# Reviewing a minibinder against a bacterial DUF1905 protein

The site on this bacterial DUF1905 domain-containing protein posed a mixed chemical problem. Its strands presented aromatic rings among serines, lysines and acidic residues, so a binder had to cover nonpolar surface while accommodating the polar groups beside it. All structures and binding effects described here were predicted by models, and none is an experimental finding.

Target sequence: MQTSSSHEAHSFGFTGEVWRWESEKASWFFVTLPIETAEQIRFFFPLRRGFGSIPVQVQIGSSCWKTSIFPDKKSGSFILPLKAPVRTKEGFGEGDDISVEVTVSP

The starting binder had 69 residues, with two helices and a connecting loop facing the site: QQKKKKNKNGQTLEELADDIIRLADMLGWMYQDYRQNGGSEEYAYTREDVEDMYYLLIDKIEEFRELLQ

Backbone model:
């Protein structure tokens, strides 16, 4: 069953594997949203089409914070940055599978 | 004529350019978040987060520049 609400926040749950961008001086960690999740976000929030990033609230385990997801041409989906305090608190790193809930607002 | 040169991580010039563009976009977003919310929200990006993203971008630009030579 498919529903849509043009004036309410909507949450999307998924699992994904943590990956990273690295250089000699720094690294950042990410998870890629499954393409199905990205399609659902685009369906429920069509006014977000054409924007670069989408502001979201994210929950992983006990951590809940605000960030953005970024369009990713390579996957056709979005990528979600995973900041160091969250990774340390929740005990995950590169190669781990994590369960994520992303909440998008109109 | 340029061969398919790669950096130490196996990335071509095109792949590095894609990374640079994506990193620059994210740096811009993180900087705006830091400016608007820094120090006032538990979940805001810190100055150190923005600096780490900046250094990652700079390193990718240097890798790109070296591969152009």
């Amino acid at each position: 069953m498919q529903t849509s609400s043009s004036h309410e926040a909507h949450s999307f749950g998924f699992t994904g594997e943590v990956w990273r961008w690295e250089s000699e001086k720094a690294s950042w960690f990410f998870v890629t949203l499954p393409i199905e999740t990205a399609e659902q976000i685009r369906f429920f929030f069509p006014l977000r089409r054409g924007f670069g990033s989408i502001p979201v609230q994210v929950q992983i385990g006990s951590s809940c914070w605000k960030t953005s997801i970024f369009p990713d041409k390579k996957s056709g989906s979005f990528i979600l940055p995973l900041k160091a305090p969250v990774r340390t608190k929740e005990g995950f790193g590169e190669g781990d599978d994590i369960s994520v809930e992303v909440t998008v607002s109109p | 004529q340029q061969k398919k040169k790669k950096n130490k991580n196996g990335q071509t010039l095109e792949e590095l350019a894609d990374d640079i563009i994506r990193l620059a976009d994210m740096l811009g977003w993180m900087y705006q978040d830091y400016r608007q919310n820094g120090g006032s929200e538990e979940y805001a990006y810190t100055r150190e987060d923005v600096e780490d993203m900046y250094y990652l971008l700079i390193d990718k630009i240097e890798e790109f520049r070296e591969l152009l030579q």

Each candidate was made from, and compared with, the best design so far, called the reference. Residues belong to the binder unless marked as the target's.

## Trp29Asp and Asp52Ser

Trp29, in the first helix, lay against target Thr67 and Phe70 and hydrogen-bonded to target Ser68. Asp52, in the second, only grazed target Ala26 and Trp28. With both replacements applied, binding was predicted to strengthen greatly, and this candidate became the reference.

Asp29 kept the Ser68 bond and Phe70 contact, while Ser52 hydrogen-bonded to target Trp28 and the backbone of target Ser27. Loop residue Tyr43 also gained target Ser63, Pro85 and Val86. A small, neutral serine may have fitted this strand better, but neither replacement was tested alone.

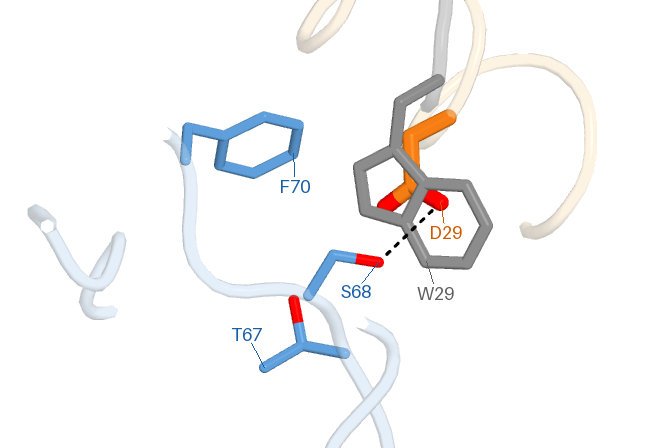
Trp29Asp is shown beside target Thr67, Ser68 and Phe70, with the old side chain gray, the new one orange and target residues blue. Only one of the repeated predictions is pictured each time, with dashes for its possible hydrogen bonds; the text counts only contacts that most of the models share.

## Met30Glu and Tyr45Val

Met30, in the first helix, touched target Trp28 and Pro81. Tyr45, in the loop, touched target Trp28 and Lys83 and hydrogen-bonded to target Thr67. This variant was predicted to bind about as well as the reference, which stayed in place.

Glu30 retained only Trp28, and Val45 only Lys83. A new salt bridge from Asp33 to target Lys83 may have offset the losses.

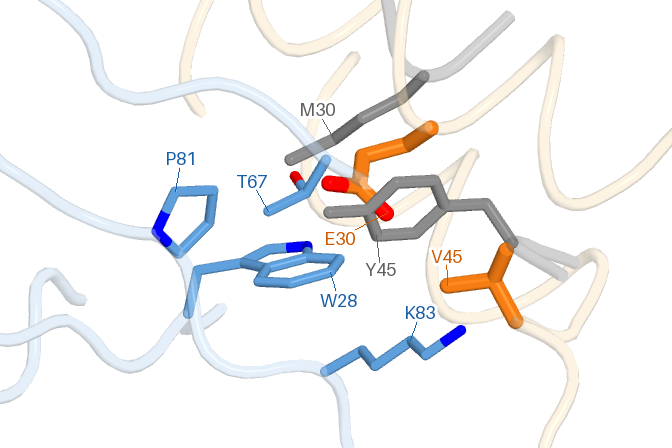
Tyr45Val and Met30Glu are shown with target Trp28, Thr67, Pro81 and Lys83.

## Arg22Leu

Arg22, in the first helix, rested against target Trp21, Asp72 and Ile79, forming a salt bridge with the aspartate. Set against the reference, Arg22Leu was computed to be far better and was carried forward.

Leucine gave up the salt bridge but kept all three neighbors and added target Phe70. Covering this largely nonpolar patch was probably worth more than an ion pair competing with water.

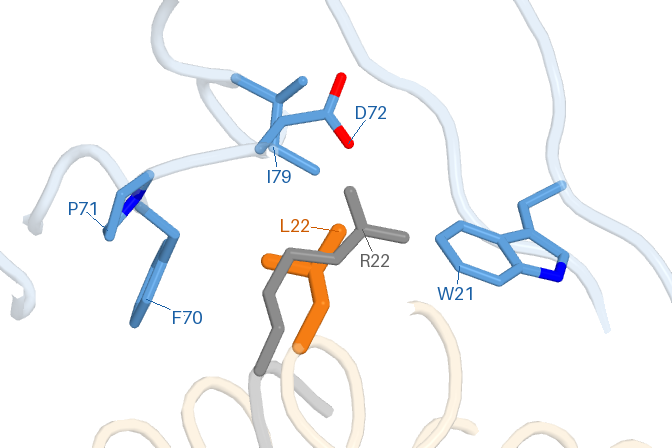
Arg22Leu is shown with target Trp21, Phe70, Pro71, Asp72 and Ile79.

## Asp49Thr, Ser52Phe and Met53Leu

In the second helix, Asp49 and Met53 both touched target Trp28, Asp49 also through a backbone hydrogen bond, while Ser52 bonded to the backbone of target Ser27. The variant showed a large predicted loss of affinity and was dropped.

No reliable bound arrangement emerged, so its contacts could not be read. Crowding around the target tryptophan was one possible cause.

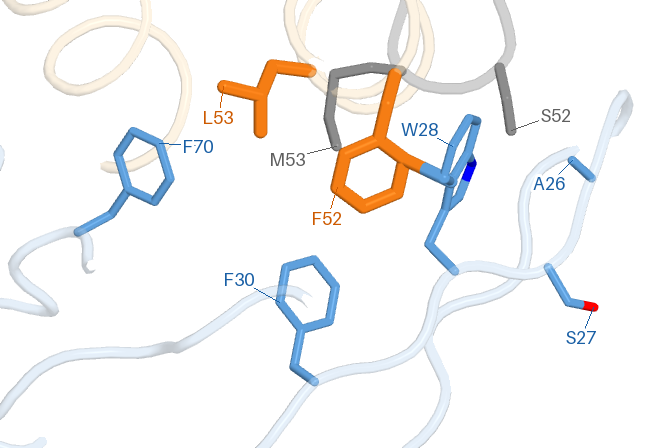
Ser52Phe and Met53Leu are shown with target Ala26, Ser27, Trp28, Phe30 and Phe70.

## Tyr55Glu

Tyr55, in the second helix, leaned on target Lys25. When glutamate took its place, binding was expected to remain about the same, and the reference was kept.

Glu55 touched the same lysine without forming a salt bridge, and nearby hydrogen bonds shifted. The aromatic ring appeared dispensable here.

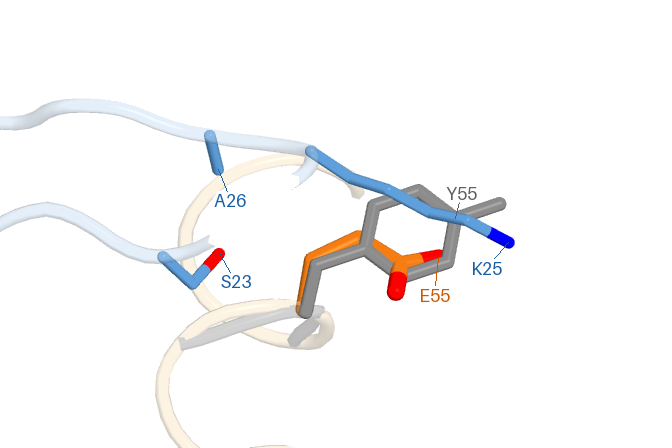
Tyr55Glu is shown with target Ser23, Lys25 and Ala26.

## Asp19Leu and Leu22Val

Both first-helix residues touched target Trp21, and Leu22 also reached target Phe70, Asp72 and Ile79. This variant was predicted to be a weaker binder than the reference and was set aside.

Each new side chain touched only Trp21, and fresh contacts from the helix to target Phe51 and Ser53 did not compensate. Valine was probably too short to span the patch, although Leu19 may have contributed to the decline.

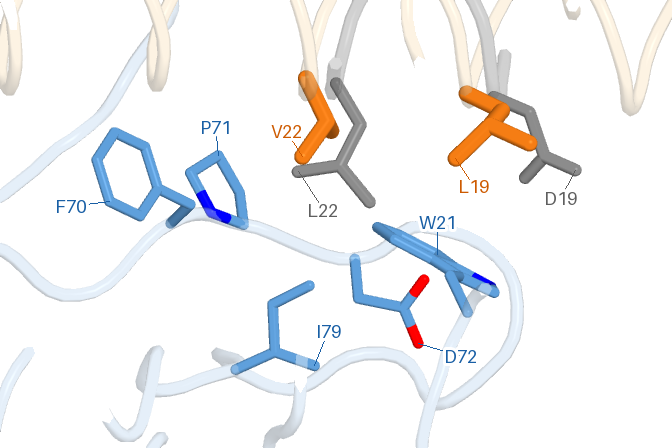
Leu22Val and Asp19Leu are shown with target Trp21, Phe70, Pro71, Asp72 and Ile79.

## Met30Asn and Leu56Val

Met30 covered target Trp28 and Pro81, while Leu56, in the second helix, reached target Trp21, Glu22, Ser23, Ala26 and Trp28. Compared with the reference, the pair was computed to be far worse and was not kept.

Asn30 had no lasting partner, Val56 held only Trp21, and Tyr43 shifted toward target Lys66 and Thr67. Shortening both side chains probably left target Trp28 poorly covered.

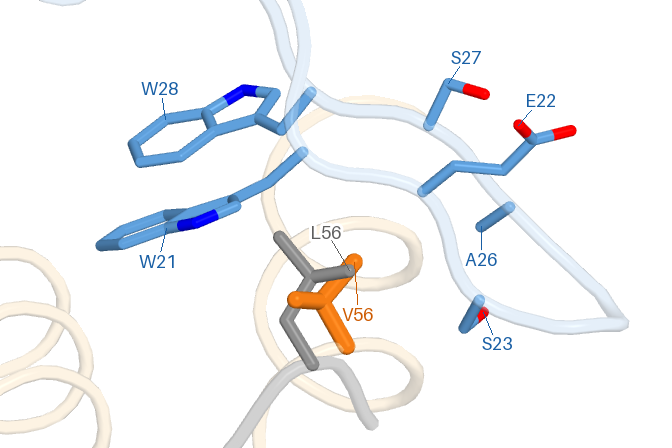
Leu56Val is shown with target Trp21, Glu22, Ser23, Ala26, Ser27 and Trp28.

## Asp29Tyr, Tyr43Asp and Tyr55Glu

Asp29 hydrogen-bonded to target Ser68 and touched target Phe70. Tyr43 lay against target Trp65, Lys83, Pro85 and Val86, with hydrogen bonds to target Ser63 and, through backbone, Lys83. Tyr55 touched target Lys25. The variant gave a predicted affinity gain and became the reference.

Tyr29 spread over target Thr67, Ser68 and Phe70, and Tyr45 added packing against Thr67. Asp43 kept Trp65 and the backbone bond, while Glu55 stayed on Lys25. Since Tyr55Glu alone had been neutral, the benefit probably came from the ring at 29, the acid near the target lysine at 43, or both.

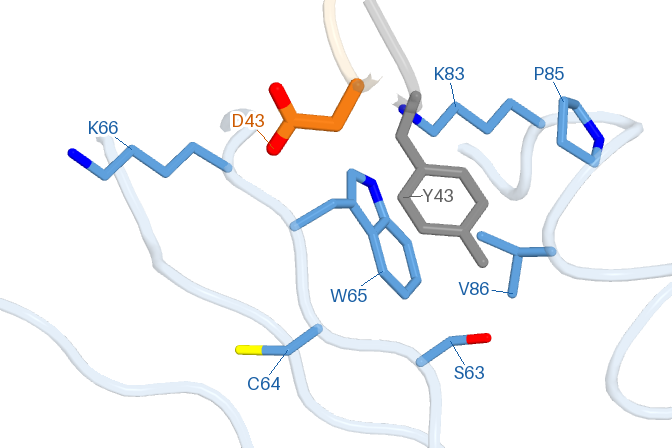
Tyr43Asp is shown with target Ser63, Cys64, Trp65, Lys66, Lys83, Pro85 and Val86.

## Glu48Gln and Lys60Arg

In the second helix, Glu48 had no persistent target partner and Lys60 touched target Trp21. With these replacements applied, binding was predicted to hold roughly level, so the reference stood.

Gln48 remained unengaged, and Arg60 traded the tryptophan for a hydrogen bond to the backbone of target Glu22, apparently an even exchange.

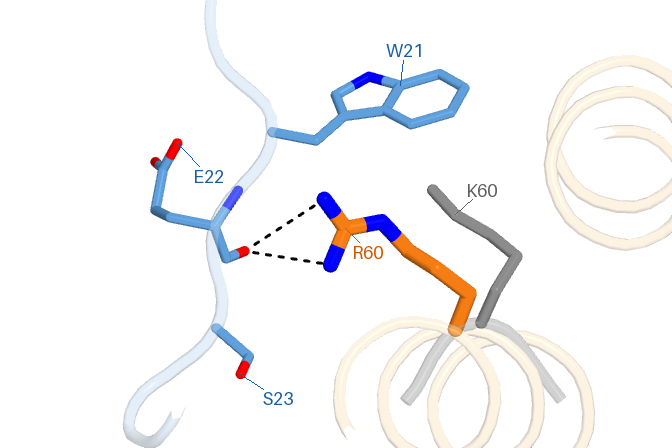
Lys60Arg is shown with target Trp21, Glu22 and Ser23.

## Tyr45Arg and Ser52Asp

Tyr45 touched target Trp28, Thr67 and Lys83 and hydrogen-bonded to the threonine. Ser52 by now only brushed target Ala26 and Trp28. The variant was expected to bind more weakly than the reference and was discarded.

Arg45 touched target Pro85 instead, Asp52 met Ala26, and Asp43 lost its hold on target Trp65 and Lys83. A positive charge near that lysine may have displaced the loop, though the acid at 52 could also have carried a cost.

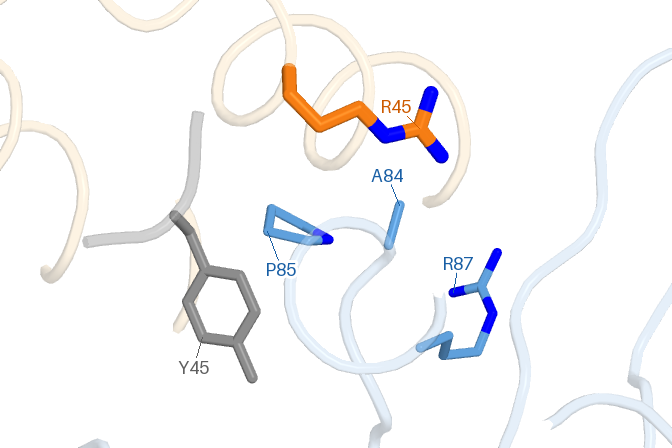
Tyr45Arg is shown with target Ala84, Pro85 and Arg87, with the old binder laid onto the new pose.

## Tyr29Asp and Asp49Asn

Tyr29 covered target Thr67, Ser68 and Phe70, and Asp49 rested on target Trp28. Against the reference, this candidate was computed to be far worse and went no further.

Asp29 recovered its Ser68 hydrogen bond and still touched Phe70, while Asn49 stayed on Trp28. In the loop, Asp43 lost target Trp65 and Tyr45 lost packing against target Thr67 and Lys83. Aspartate at 29 had served in earlier references, so its effect may have depended on the surrounding residues, or the lost charge at 49 may have mattered.

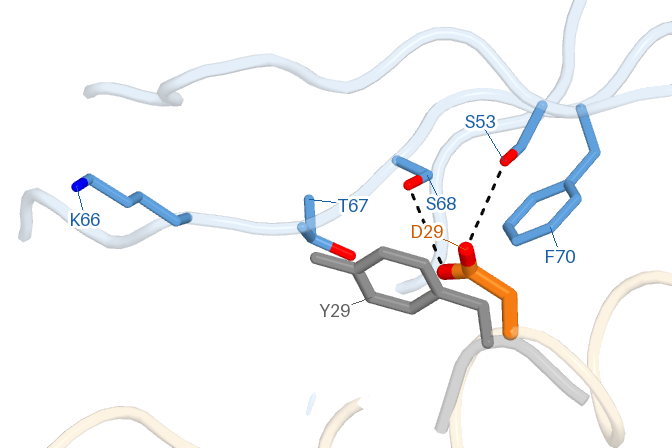
Tyr29Asp is shown with target Ser53, Lys66, Thr67, Ser68 and Phe70.

## Leu22Met, Met30Glu and Glu55Gly

Leu22 touched target Trp21, Asp72 and Ile79, Met30 touched target Trp28 and Pro81, and Glu55 touched target Lys25. The variant showed a large predicted drop in affinity and was not adopted.

Met22 kept leucine's partners, Glu30 lost Pro81, and Gly55 merely skimmed target Ser23. Glycine may have loosened the second helix. Charge at 30 was another suspect, although an earlier candidate had tolerated it.

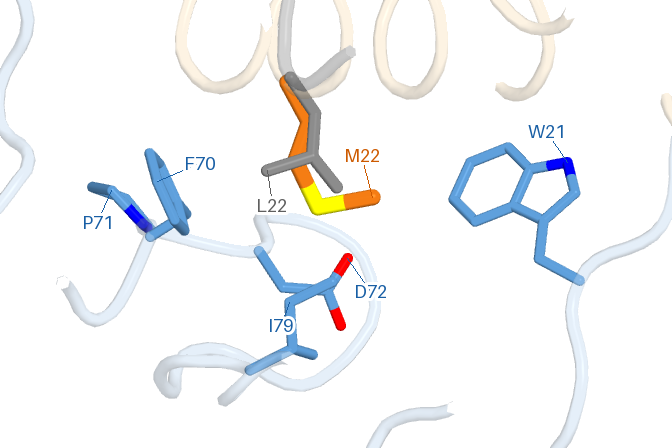
Leu22Met is shown with target Trp21, Phe70, Pro71, Asp72 and Ile79.

## Ser52Met

Ser52 made only glancing contact with target Ala26 and Trp28. When methionine was introduced, binding was predicted to stay much the same, and serine was retained.

Met52 settled against Ala26. The position evidently had room for a flexible, neutral chain but offered it little reward.

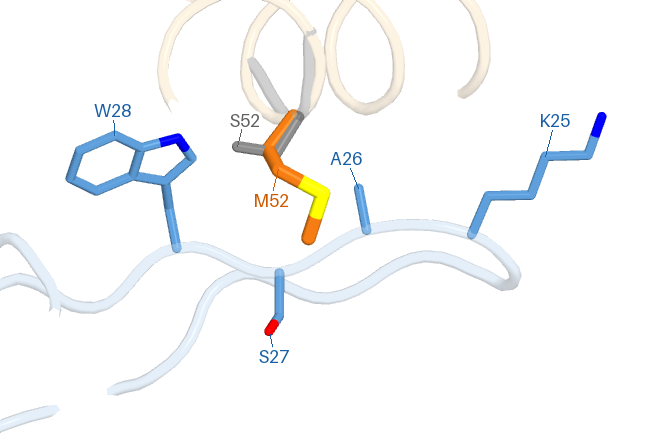
Ser52Met is shown with target Lys25, Ala26, Ser27 and Trp28.

## Asp18Trp, Leu22Met and Met30Glu

Asp18, in the first helix, formed a salt bridge with target Lys73. Leu22 lay on target Trp21, Asp72 and Ile79, and Met30 on target Trp28 and Pro81. This variant was modelled as a much weaker binder than the reference and was dropped.

Trp18 touched the lysine but could not pair with its charge, Met22 added target Phe70, and Glu30 again lost Pro81. The missing salt bridge may have hurt, but two steep declines now shared Leu22Met and Met30Glu, casting suspicion on that combination.

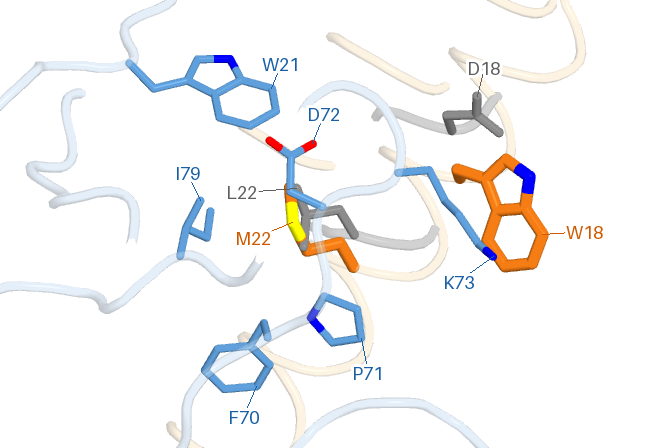
Leu22Met and Asp18Trp are shown with target Trp21, Phe70, Pro71, Asp72, Lys73 and Ile79.

## Met53Tyr

Met53 lay against target Trp28. Relative to the reference, Met53Tyr was computed to be far worse, so methionine stayed.

Tyr53 still touched the tryptophan and Met26 gained target Trp21, but Leu22 lost target Asp72, Met30 lost target Pro81 and Asp43 lost target Trp65. Such scattered changes from a single replacement suggested that the rigid ring had shifted the binder's seating.

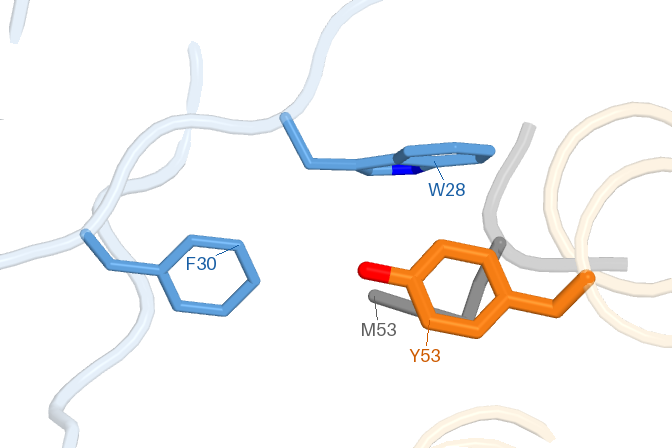
Met53Tyr is shown with target Trp28 and Phe30.

## Gly28Ala and Ser40Thr

Neither Gly28, in the first helix, nor Ser40, in the loop, had a regular target contact. The variant's predicted affinity was about on a par with that of the reference, which remained.

Both new residues also stayed clear of the target. Alanine generally suits a helix better than glycine, but no benefit showed here.

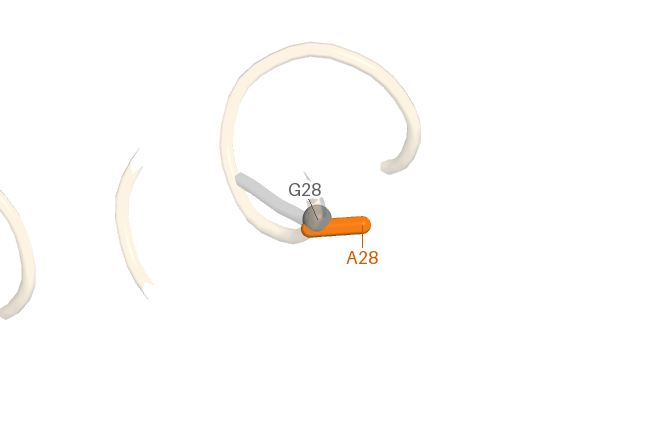
Gly28Ala is shown with no target residue close enough to be drawn.

## Asp43Phe, Ser52Glu and Leu56Ile

Asp43 touched target Trp65 and made a backbone hydrogen bond with target Lys83. Ser52 grazed target Ala26 and Trp28, and Leu56 spanned target Trp21, Glu22, Ser23, Ala26 and Trp28. With all three replaced, binding was predicted to weaken, and the candidate was set aside.

Phe43 touched only target Lys66, Glu52 met Ala26, and Ile56 exchanged Ser23 for target Ser27. The lost loop attachment was a plausible cause, though it could not be separated from the other changes.

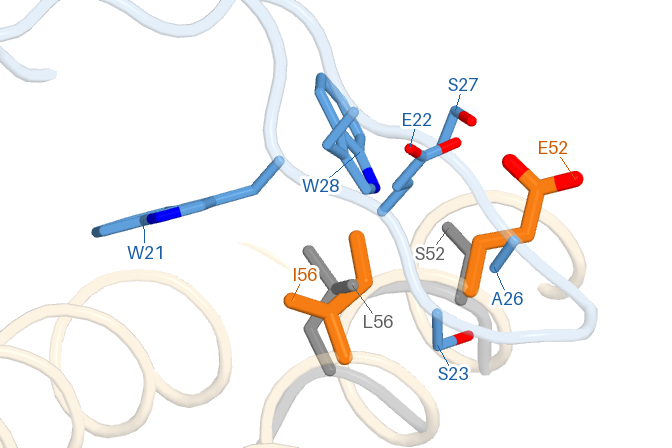
Leu56Ile and Ser52Glu are shown with target Trp21, Glu22, Ser23, Ala26, Ser27 and Trp28.

## Met26Tyr, Ala44Ile and Leu56Val

Met26, in the first helix, sat against target Phe30, Phe70 and Ile79. Ala44, in the loop, just reached target Lys83, and Leu56 bridged target Trp21 and Trp28 and their neighbors. The variant was predicted to be a far weaker binder than the reference and was not kept.

It had no dependable docked position, leaving the cause uncertain. Tyrosine may have overfilled the space at 26, while valine at 56 may again have fallen short.

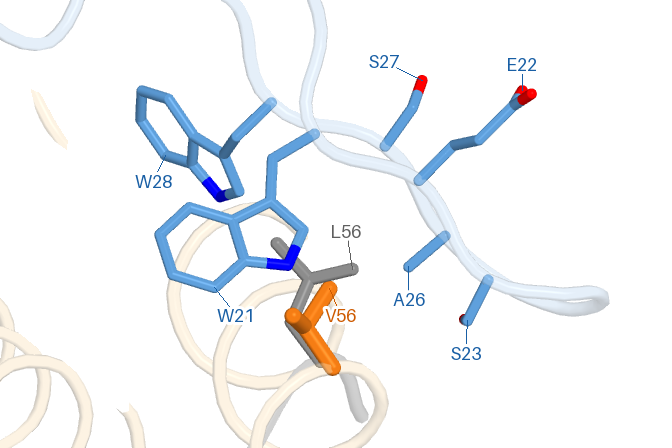
Leu56Val is shown with target Trp21, Glu22, Ser23, Ala26, Ser27 and Trp28, with the variant laid onto the earlier design's pose.

## The final design

The best design was the candidate that introduced Asp29Tyr, Tyr43Asp and Tyr55Glu. It differed from the start by Arg22Leu, Trp29Tyr, Tyr43Asp, Asp52Ser and Tyr55Glu, and was predicted to bind far better, with a confidently modelled interface.

Final sequence: QQKKKKNKNGQTLEELADDIILLADMLGYMYQDYRQNGGSEEDAYTREDVESMYELLIDKIEEFRELLQ

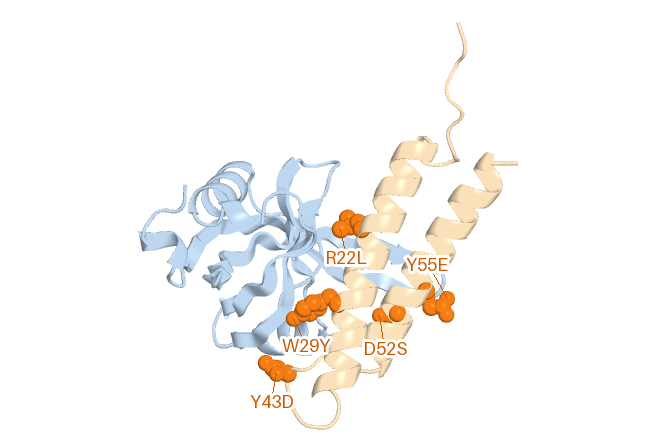
The whole final complex is shown with the target pale blue, the binder pale orange and side chains that differ from the start as orange spheres.

## What this target wants from a binder

The predictions favored nonpolar, nonaromatic side chains over target Trp21, Trp28, Phe30 and Ile79. The clearest evidence came from single replacements: leucine at 22 far outdid a salt-bridging arginine, and methionine at 53 far outdid tyrosine. Met26, Met30 and Leu56 completed this core, although they were only ever changed in combination.

Around it, the favored arrangement placed Tyr29 over target Thr67, Ser68 and Phe70, Asp43 and Tyr45 near target Lys83, Asp49 against target Trp28, and Glu14 and Asp18 in salt bridges with target Lys73. Position 52 accepted neutral serine or methionine, 55 accepted tyrosine or glutamate, and conservative changes at 28, 40, 48 and 60 made little difference.

The predictions argued most directly against arginine at 22 and tyrosine at 53. More tentatively, they disfavored valine at 22 or 56, large rings at 26 or 52, acids at 52, arginine at 45, glycine at 55, and methionine at 22 paired with glutamate at 30.